# Side-chain changes in a minibinder against an AsnC family protein

The target is an AsnC family protein from Actinomycetes, or possibly one domain of it.

Target sequence: MALASPGPIRIAKGAAAESHNPNSHYPNSRYPNRSVRCHVVVQAYILIQTEVGKAASVAEAIAGIAGVVLAEDVTGPYDVIARVEANTVDELGKLVIAKIQDVPGITRTLTCTVVHV

Starting binder sequence: SNNLKLFETLKTKIKNVLTRIPVSDFRKVIREILKTIRRELRKAGISKRTIRRVLREARKIRRKLREKGKDTAENILKAVMLVILALLF

A model of the two together, with the target as the first chain:
Amino acid sequence: MALASPGPIRIAKGAAAESHNPNSHYPNSRYPNRSVRCHVVVQAYILIQTEVGKAASVAEAIAGIAGVVLAEDVTGPYDVIARVEANTVDELGKLVIAKIQDVPGITRTLTCTVVHV
Amino acid sequence: SNNLKLFETLKTKIKNVLTRIPVSDFRKVIREILKTIRRELRKAGISKRTIRRVLREARKIRRKLREKGKDTAENILKAVMLVILALLF
């Protein structure tokens, strides 16, 4: 069986993040999905205020929740911004209402759904 | 859990409206969706001001879908529930 050769691609070089977390053994199921035709139907950004000094721990906790694409502590009137994605509105609602909002240290959230009309 | 129950109740009842009333009857379908939202939010103790905002935004998104020819029952339910999630949760 001949394997398809990758074509030559001009790619801007990016600096690889250097992480030597010994517990970062991620299964390739996280990113072997090169052929995915975006199954993401609904997206939202969650703007989060935290207790003083809790932004980093809240961001880390939220980043570990399935369906959260990223969670970063930020400057400004909110302390953490998360991007979330789900296949259905039902899944997005459960993610926001039942999982994100239960993270300790959160004082307020604001959900900004992405519009695709 | 009360918030999740409200979210699921709204979804179920709006889906039922969209099953009962063809989306081509756009005045009746939006009237019944807005009536459903108002009723359930009043039951949940949501302020009149917040209810009015949810109804206004739901009407807007329904109109935008119609203008773009995307007003299927699935798209209406999805868009209205995203409005609800954004404004109430």

All structures and binding outcomes described here are computed predictions, and none comes from an experiment.

## Contacts around target Val89 and Asp90

The first variant changes binder Leu82 to Glu in helix 4, and predicted binding is essentially unchanged. Leucine rests against target Val89 and Thr113, whereas glutamate keeps only the Thr113 contact. The starting design remains the incumbent, the best design so far and the basis for the next variant.

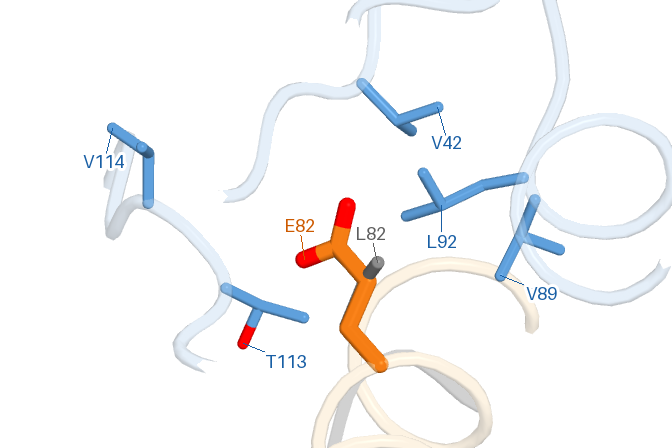
Leu82 to Glu near target Val89 and Thr113, with the old side chain in gray, the new one in orange and target residues in blue. These views use one predicted model apiece and draw its polar contacts as dashes; a bond that most other predictions lack is treated as absent in the text.

Changing Phe7 to Leu in helix 1 and Lys68 to Arg in helix 3 greatly reduces predicted binding. In the incumbent, Phe7 lies against target Gly93 and Ile97, and Lys68 meets target Val117. The variant has no reliable bound model. Leucine may cover the target helix less well than a ring, but neither change is tested alone.

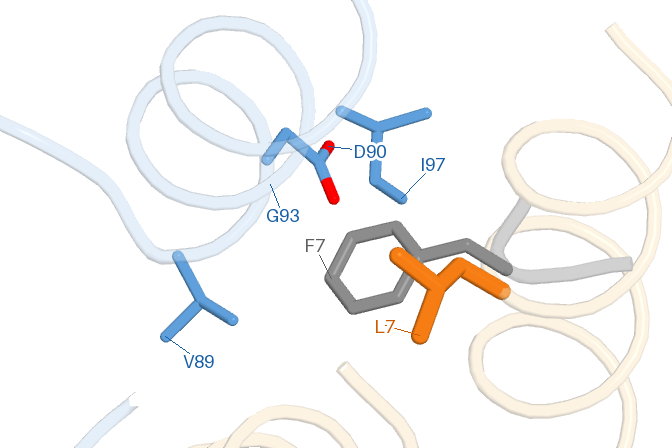
Phe7 to Leu beside target Gly93 and Ile97.

With Phe7 to Asp and Lys11 to Ser, both in helix 1, the design ranks lower. These changes remove the aromatic ring and the lysine that forms a salt bridge with target Asp90. Either loss could matter, and the variant's placement is too uncertain to show new contacts.

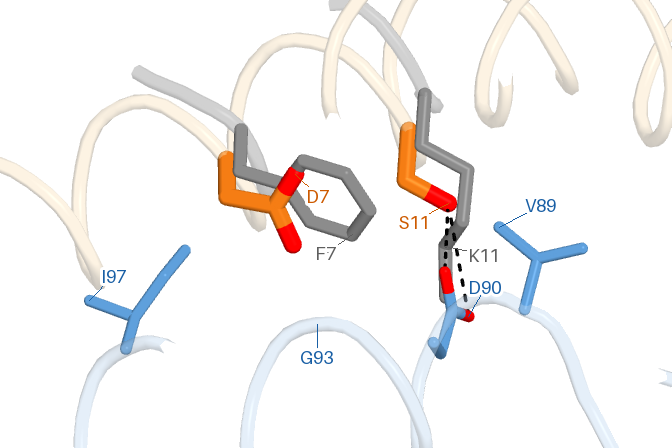
Phe7 to Asp and Lys11 to Ser near target Asp90, Gly93 and Ile97.

## The target's C-terminal tail and neighbouring surface

Ala79 to Tyr, in helix 4, is predicted to strengthen binding greatly. Alanine makes no consistent contact, while tyrosine reaches target Val115 and Val117 and hydrogen-bonds to the backbone of target His116. This tail plausibly suits tyrosine because it offers both nonpolar side chains and an accessible backbone. Binder Leu82 and Leu85 also gain interactions with target Thr113, although binder Ile61 leaves Val117. The variant becomes the incumbent.

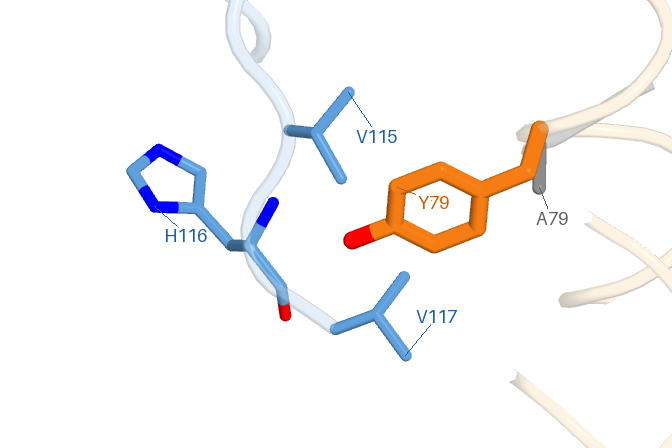
Ala79 to Tyr beside target Val115, His116 and Val117.

For Asn3 to Phe, early in helix 1, the predicted effect is strongly negative. Asparagine only grazes target Ile97 and Gln101, and the phenylalanine variant cannot be placed reliably. Such light original contacts do not explain the loss.

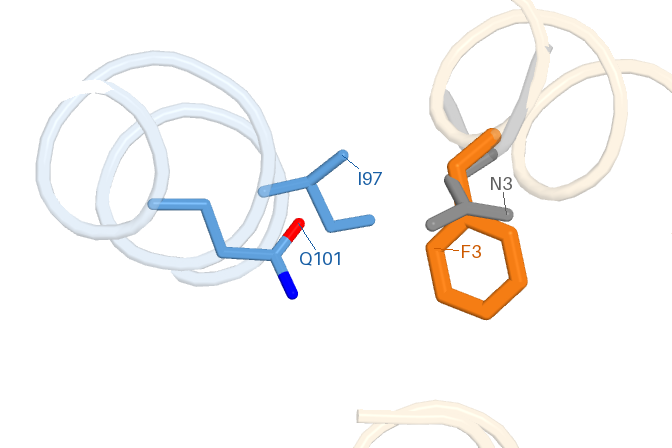
Asn3 to Phe near target Ile97 and Gln101.

Leu82 to Gln ranks far below the incumbent. Glutamine stays against target Thr113 and hydrogen-bonds to the backbone of target Val114, but gives up the contact with target Val89 and a backbone hydrogen bond to Thr113. Binder Tyr79 also loses its hold on the tail. That may explain the contrast with glutamate, which is tolerated here in a design lacking Tyr79.

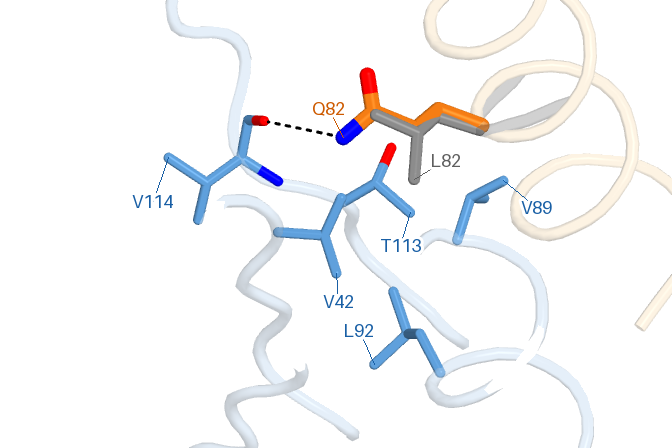
Leu82 to Gln among target Val89, Thr113 and Val114.

Changing Lys78 to Leu in helix 4 leaves predicted binding about level. Both side chains touch target Val89, suggesting that leucine can stand in for lysine's hydrocarbon stem. Binder Lys11 gains a contact with that valine while binder Leu82 loses one. The incumbent is retained.

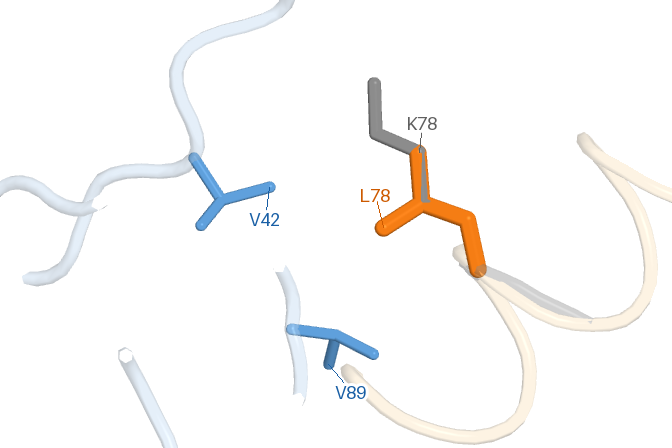
Lys78 to Leu near target Val42 and Val89, with the old binder overlaid on the new pose.

## Target Asp90, Lys94 and Val117

Lys11 to Arg, combined with Leu65 to Lys in helix 3, sharply reduces predicted binding. Arginine still touches target Asp90 but forms no salt bridge. Lys65 lacks leucine's contact with target Val117, and binder Tyr79 loses both that valine and its hydrogen bond to target His116. A charge may be unwelcome beside this nonpolar cluster, though the two changes cannot be separated.

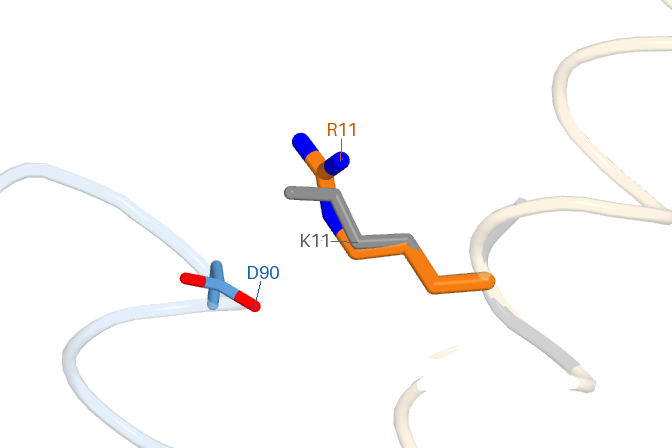
Lys11 to Arg beside target Asp90, with the old binder overlaid on the new pose.

Phe7 to Trp improves predicted binding. Tryptophan preserves phenylalanine's contacts with target Val89, Gly93 and Ile97 and adds a hydrogen bond to target Asp90. The indole probably fits because glycine leaves room for a broad ring, while its NH supplies a donor that phenylalanine lacks. Binder Glu8 gains a salt bridge to target Lys94, which loses contact with binder Leu4 and now lies near the like charge of binder Lys11. Binder Phe89 adds a backbone hydrogen bond to target Thr109. Trp7 is carried forward.

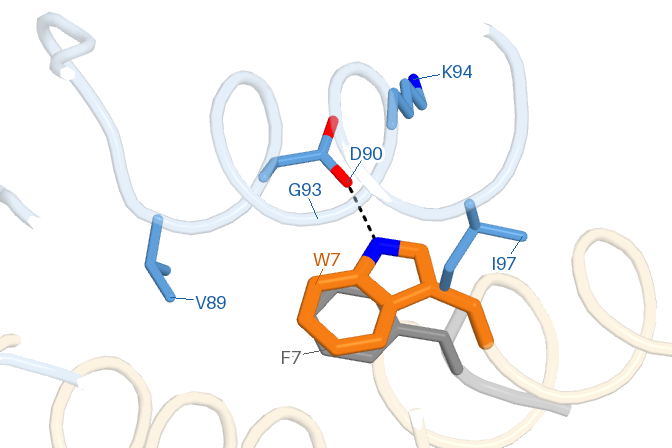
Phe7 to Trp among target Val89, Asp90, Gly93, Lys94 and Ile97.

Together, Lys11 to Asn and Lys64 to Arg have a positive predicted effect. Asparagine gives up the salt bridge and only brushes target Asp90, but it removes a positive charge near target Lys94. In helix 3, arginine settles against target Val117, which lysine scarcely reaches. Binder Trp7 now also packs against Asp90, and binder Glu8 no longer sits close to that like charge. Less repulsion and better packing may both contribute, and both changes enter the incumbent.

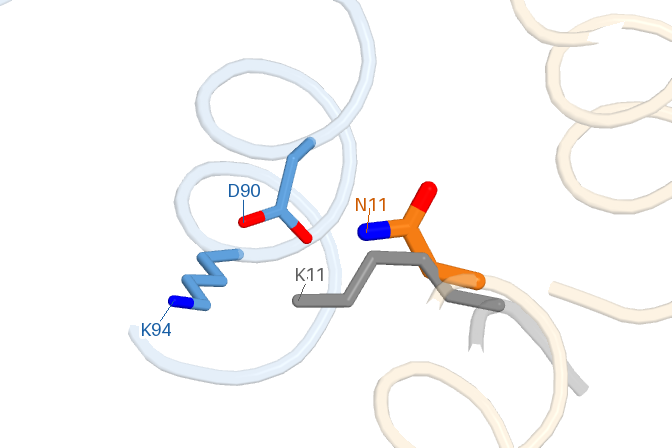
Lys11 to Asn near target Asp90 and Lys94.

## The periphery of the interface

Predicted binding is about the same after Lys35 to Arg in helix 2 and Arg63 to Glu in helix 3. Neither position holds a lasting target contact before or after, which may be why even a charge reversal is tolerated. The pair is not kept.

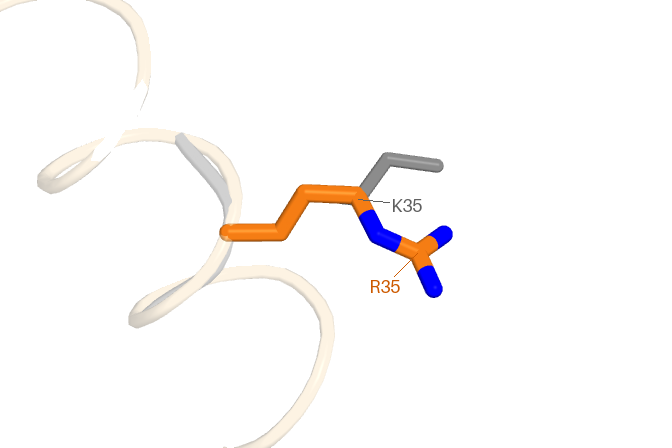
Lys35 to Arg, with the old binder overlaid on the new pose and no target residue near enough to draw.

A variant with Arg62 to Met in helix 3 and Leu87 to Ile in helix 4 ranks alongside the incumbent. The old and new side chains alike make no persistent contact with the target, and the incumbent stands.

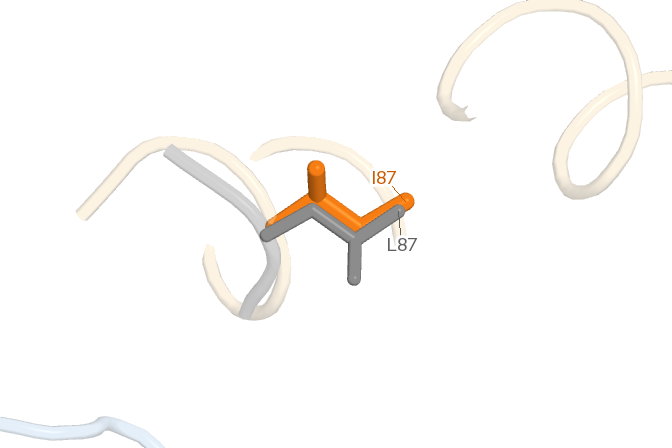
Leu87 to Ile, with no target residue near enough to draw.

## From the target's helix and strand to its tail

Lys78 to Glu with Leu85 to Phe, both in helix 4, is predicted to weaken binding greatly. Glu78 trades target Val42 for packing and a backbone hydrogen bond at target Val89. Phe85 keeps target Leu92, Gly93, Val96, Thr111 and Thr113 but loses Ile97. The binder shifts, picking up target Ile9 and Ile11, while its Leu65 leaves target Val117 and its Tyr79 leaves target Val115 and His116. The bulkier ring may force this movement, but glutamate could also be responsible.

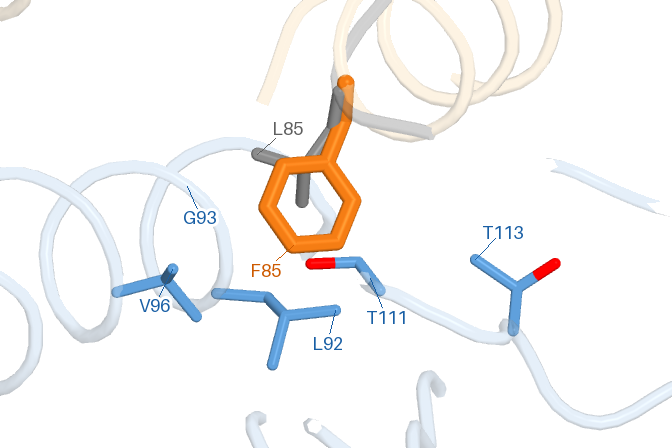
Leu85 to Phe among target Leu92, Gly93, Val96, Thr111 and Thr113, with the old binder overlaid on the new pose.

Ala86 to Ser, in helix 4, has a roughly neutral predicted effect. Both small side chains only skim target Thr111 and Thr113, so the hydroxyl appears to add little. Binder Leu4 gains a contact with target Ala98, but the change is not adopted.

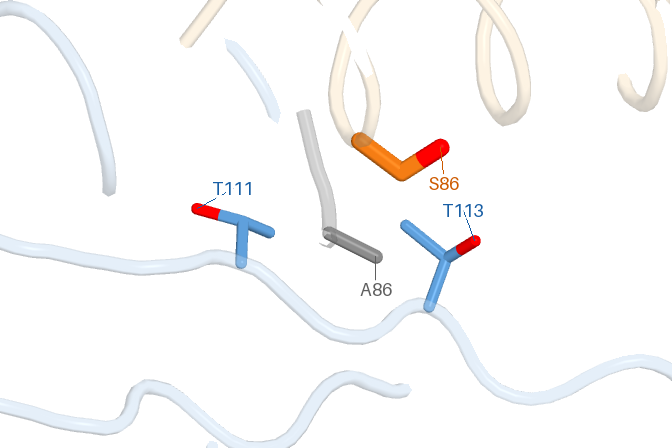
Ala86 to Ser near target Thr111 and Thr113.

Changing Lys70 to Arg, in the loop before helix 4, lowers the ranking steeply. Lysine lies at the fringe of target His116 and Val117, whereas arginine presses against Val117 and hydrogen-bonds to its backbone. Binder Tyr79 loses all its tail contacts, suggesting that arginine competes for the same segment and displaces a more valuable interaction.

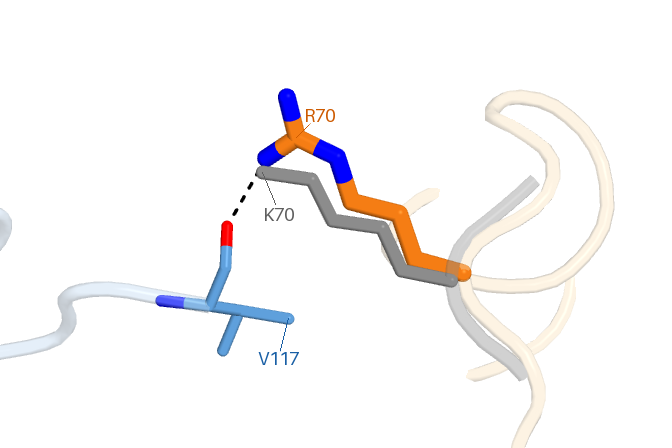
Lys70 to Arg beside target Val117, with the old binder overlaid on the new pose.

With Leu65 to Tyr, predicted binding is much reduced. Tyrosine does not maintain leucine's contact with target Val117, and binder Tyr79 again parts from the tail, although binder Lys78 gains target Val89. Together with the earlier Lys65 variant, this suggests that leucine helps position the tail for Tyr79.

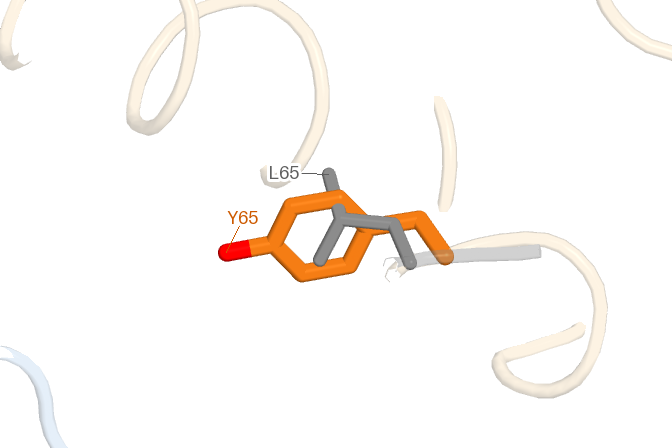
Leu65 to Tyr, with the old binder overlaid on the new pose and no target residue near enough to draw.

Leu85 to Lys has a large negative predicted effect. Leucine nestles among target Leu92, Gly93, Val96, Ile97, Thr111 and Thr113, and no dependable complex emerges with lysine. The likely cause is the cost of burying a charge in this largely nonpolar site.

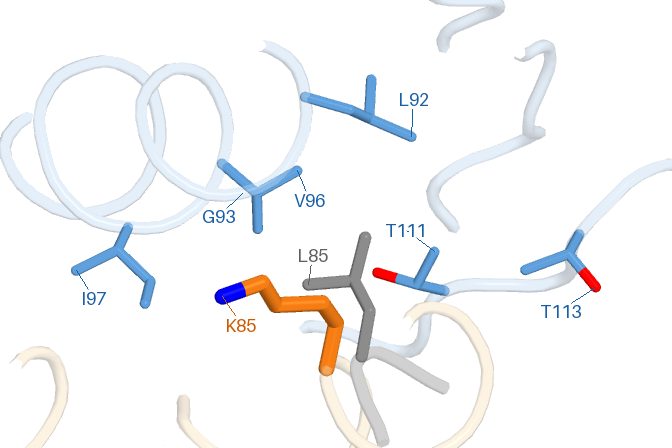
Leu85 to Lys among target Leu92, Gly93, Val96, Ile97, Thr111 and Thr113.

## The interface as a whole

The best design carries Phe7 to Trp, Lys11 to Asn, Lys64 to Arg and Ala79 to Tyr. It ranks far above the starting design in predicted binding, and its interface is modelled with confidence.

Final binder sequence: SNNLKLWETLNTKIKNVLTRIPVSDFRKVIREILKTIRRELRKAGISKRTIRRVLREARKIRRRLREKGKDTAENILKYVMLVILALLF

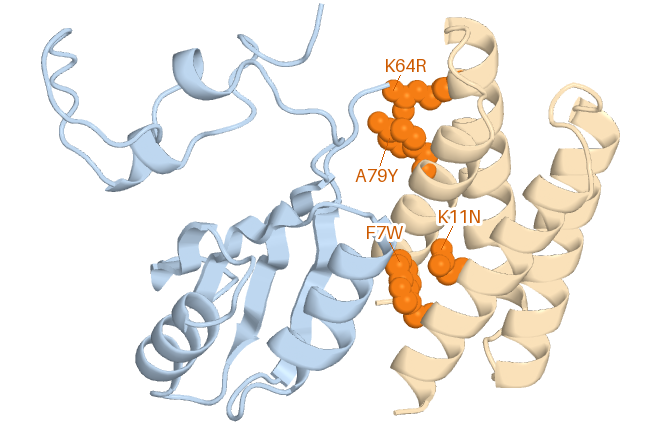
The final complex, with the target in pale blue, the binder in pale orange and side chains that differ from the start as orange spheres.

The predictions favor a binder that covers the target's helix and adjoining strand while also holding its C-terminal tail. On the helix and strand, they favor a large aromatic residue at binder position 7, preferably tryptophan with its hydrogen bond to target Asp90, and leucines at positions 82 and 85. Binder Met81 and Phe89 extend this nonpolar surface, and position 78 accepts lysine or leucine. At the tail, they favor binder Tyr79, supported by Leu65 against target Val117. Binder Asn11 and Arg64 are favored as a pair, so a salt bridge to target Asp90 appears dispensable.

The predictions disfavor lysine at binder position 85, glutamine at 82, tyrosine at 65, arginine at 70 and phenylalanine at 3, as well as the paired changes that remove the ring at 7, put lysine at 65 or enlarge 85. They give no reason to trade Tyr79's contacts for new hydrogen bonds elsewhere, since every variant that loosens its hold on the tail ranks far lower.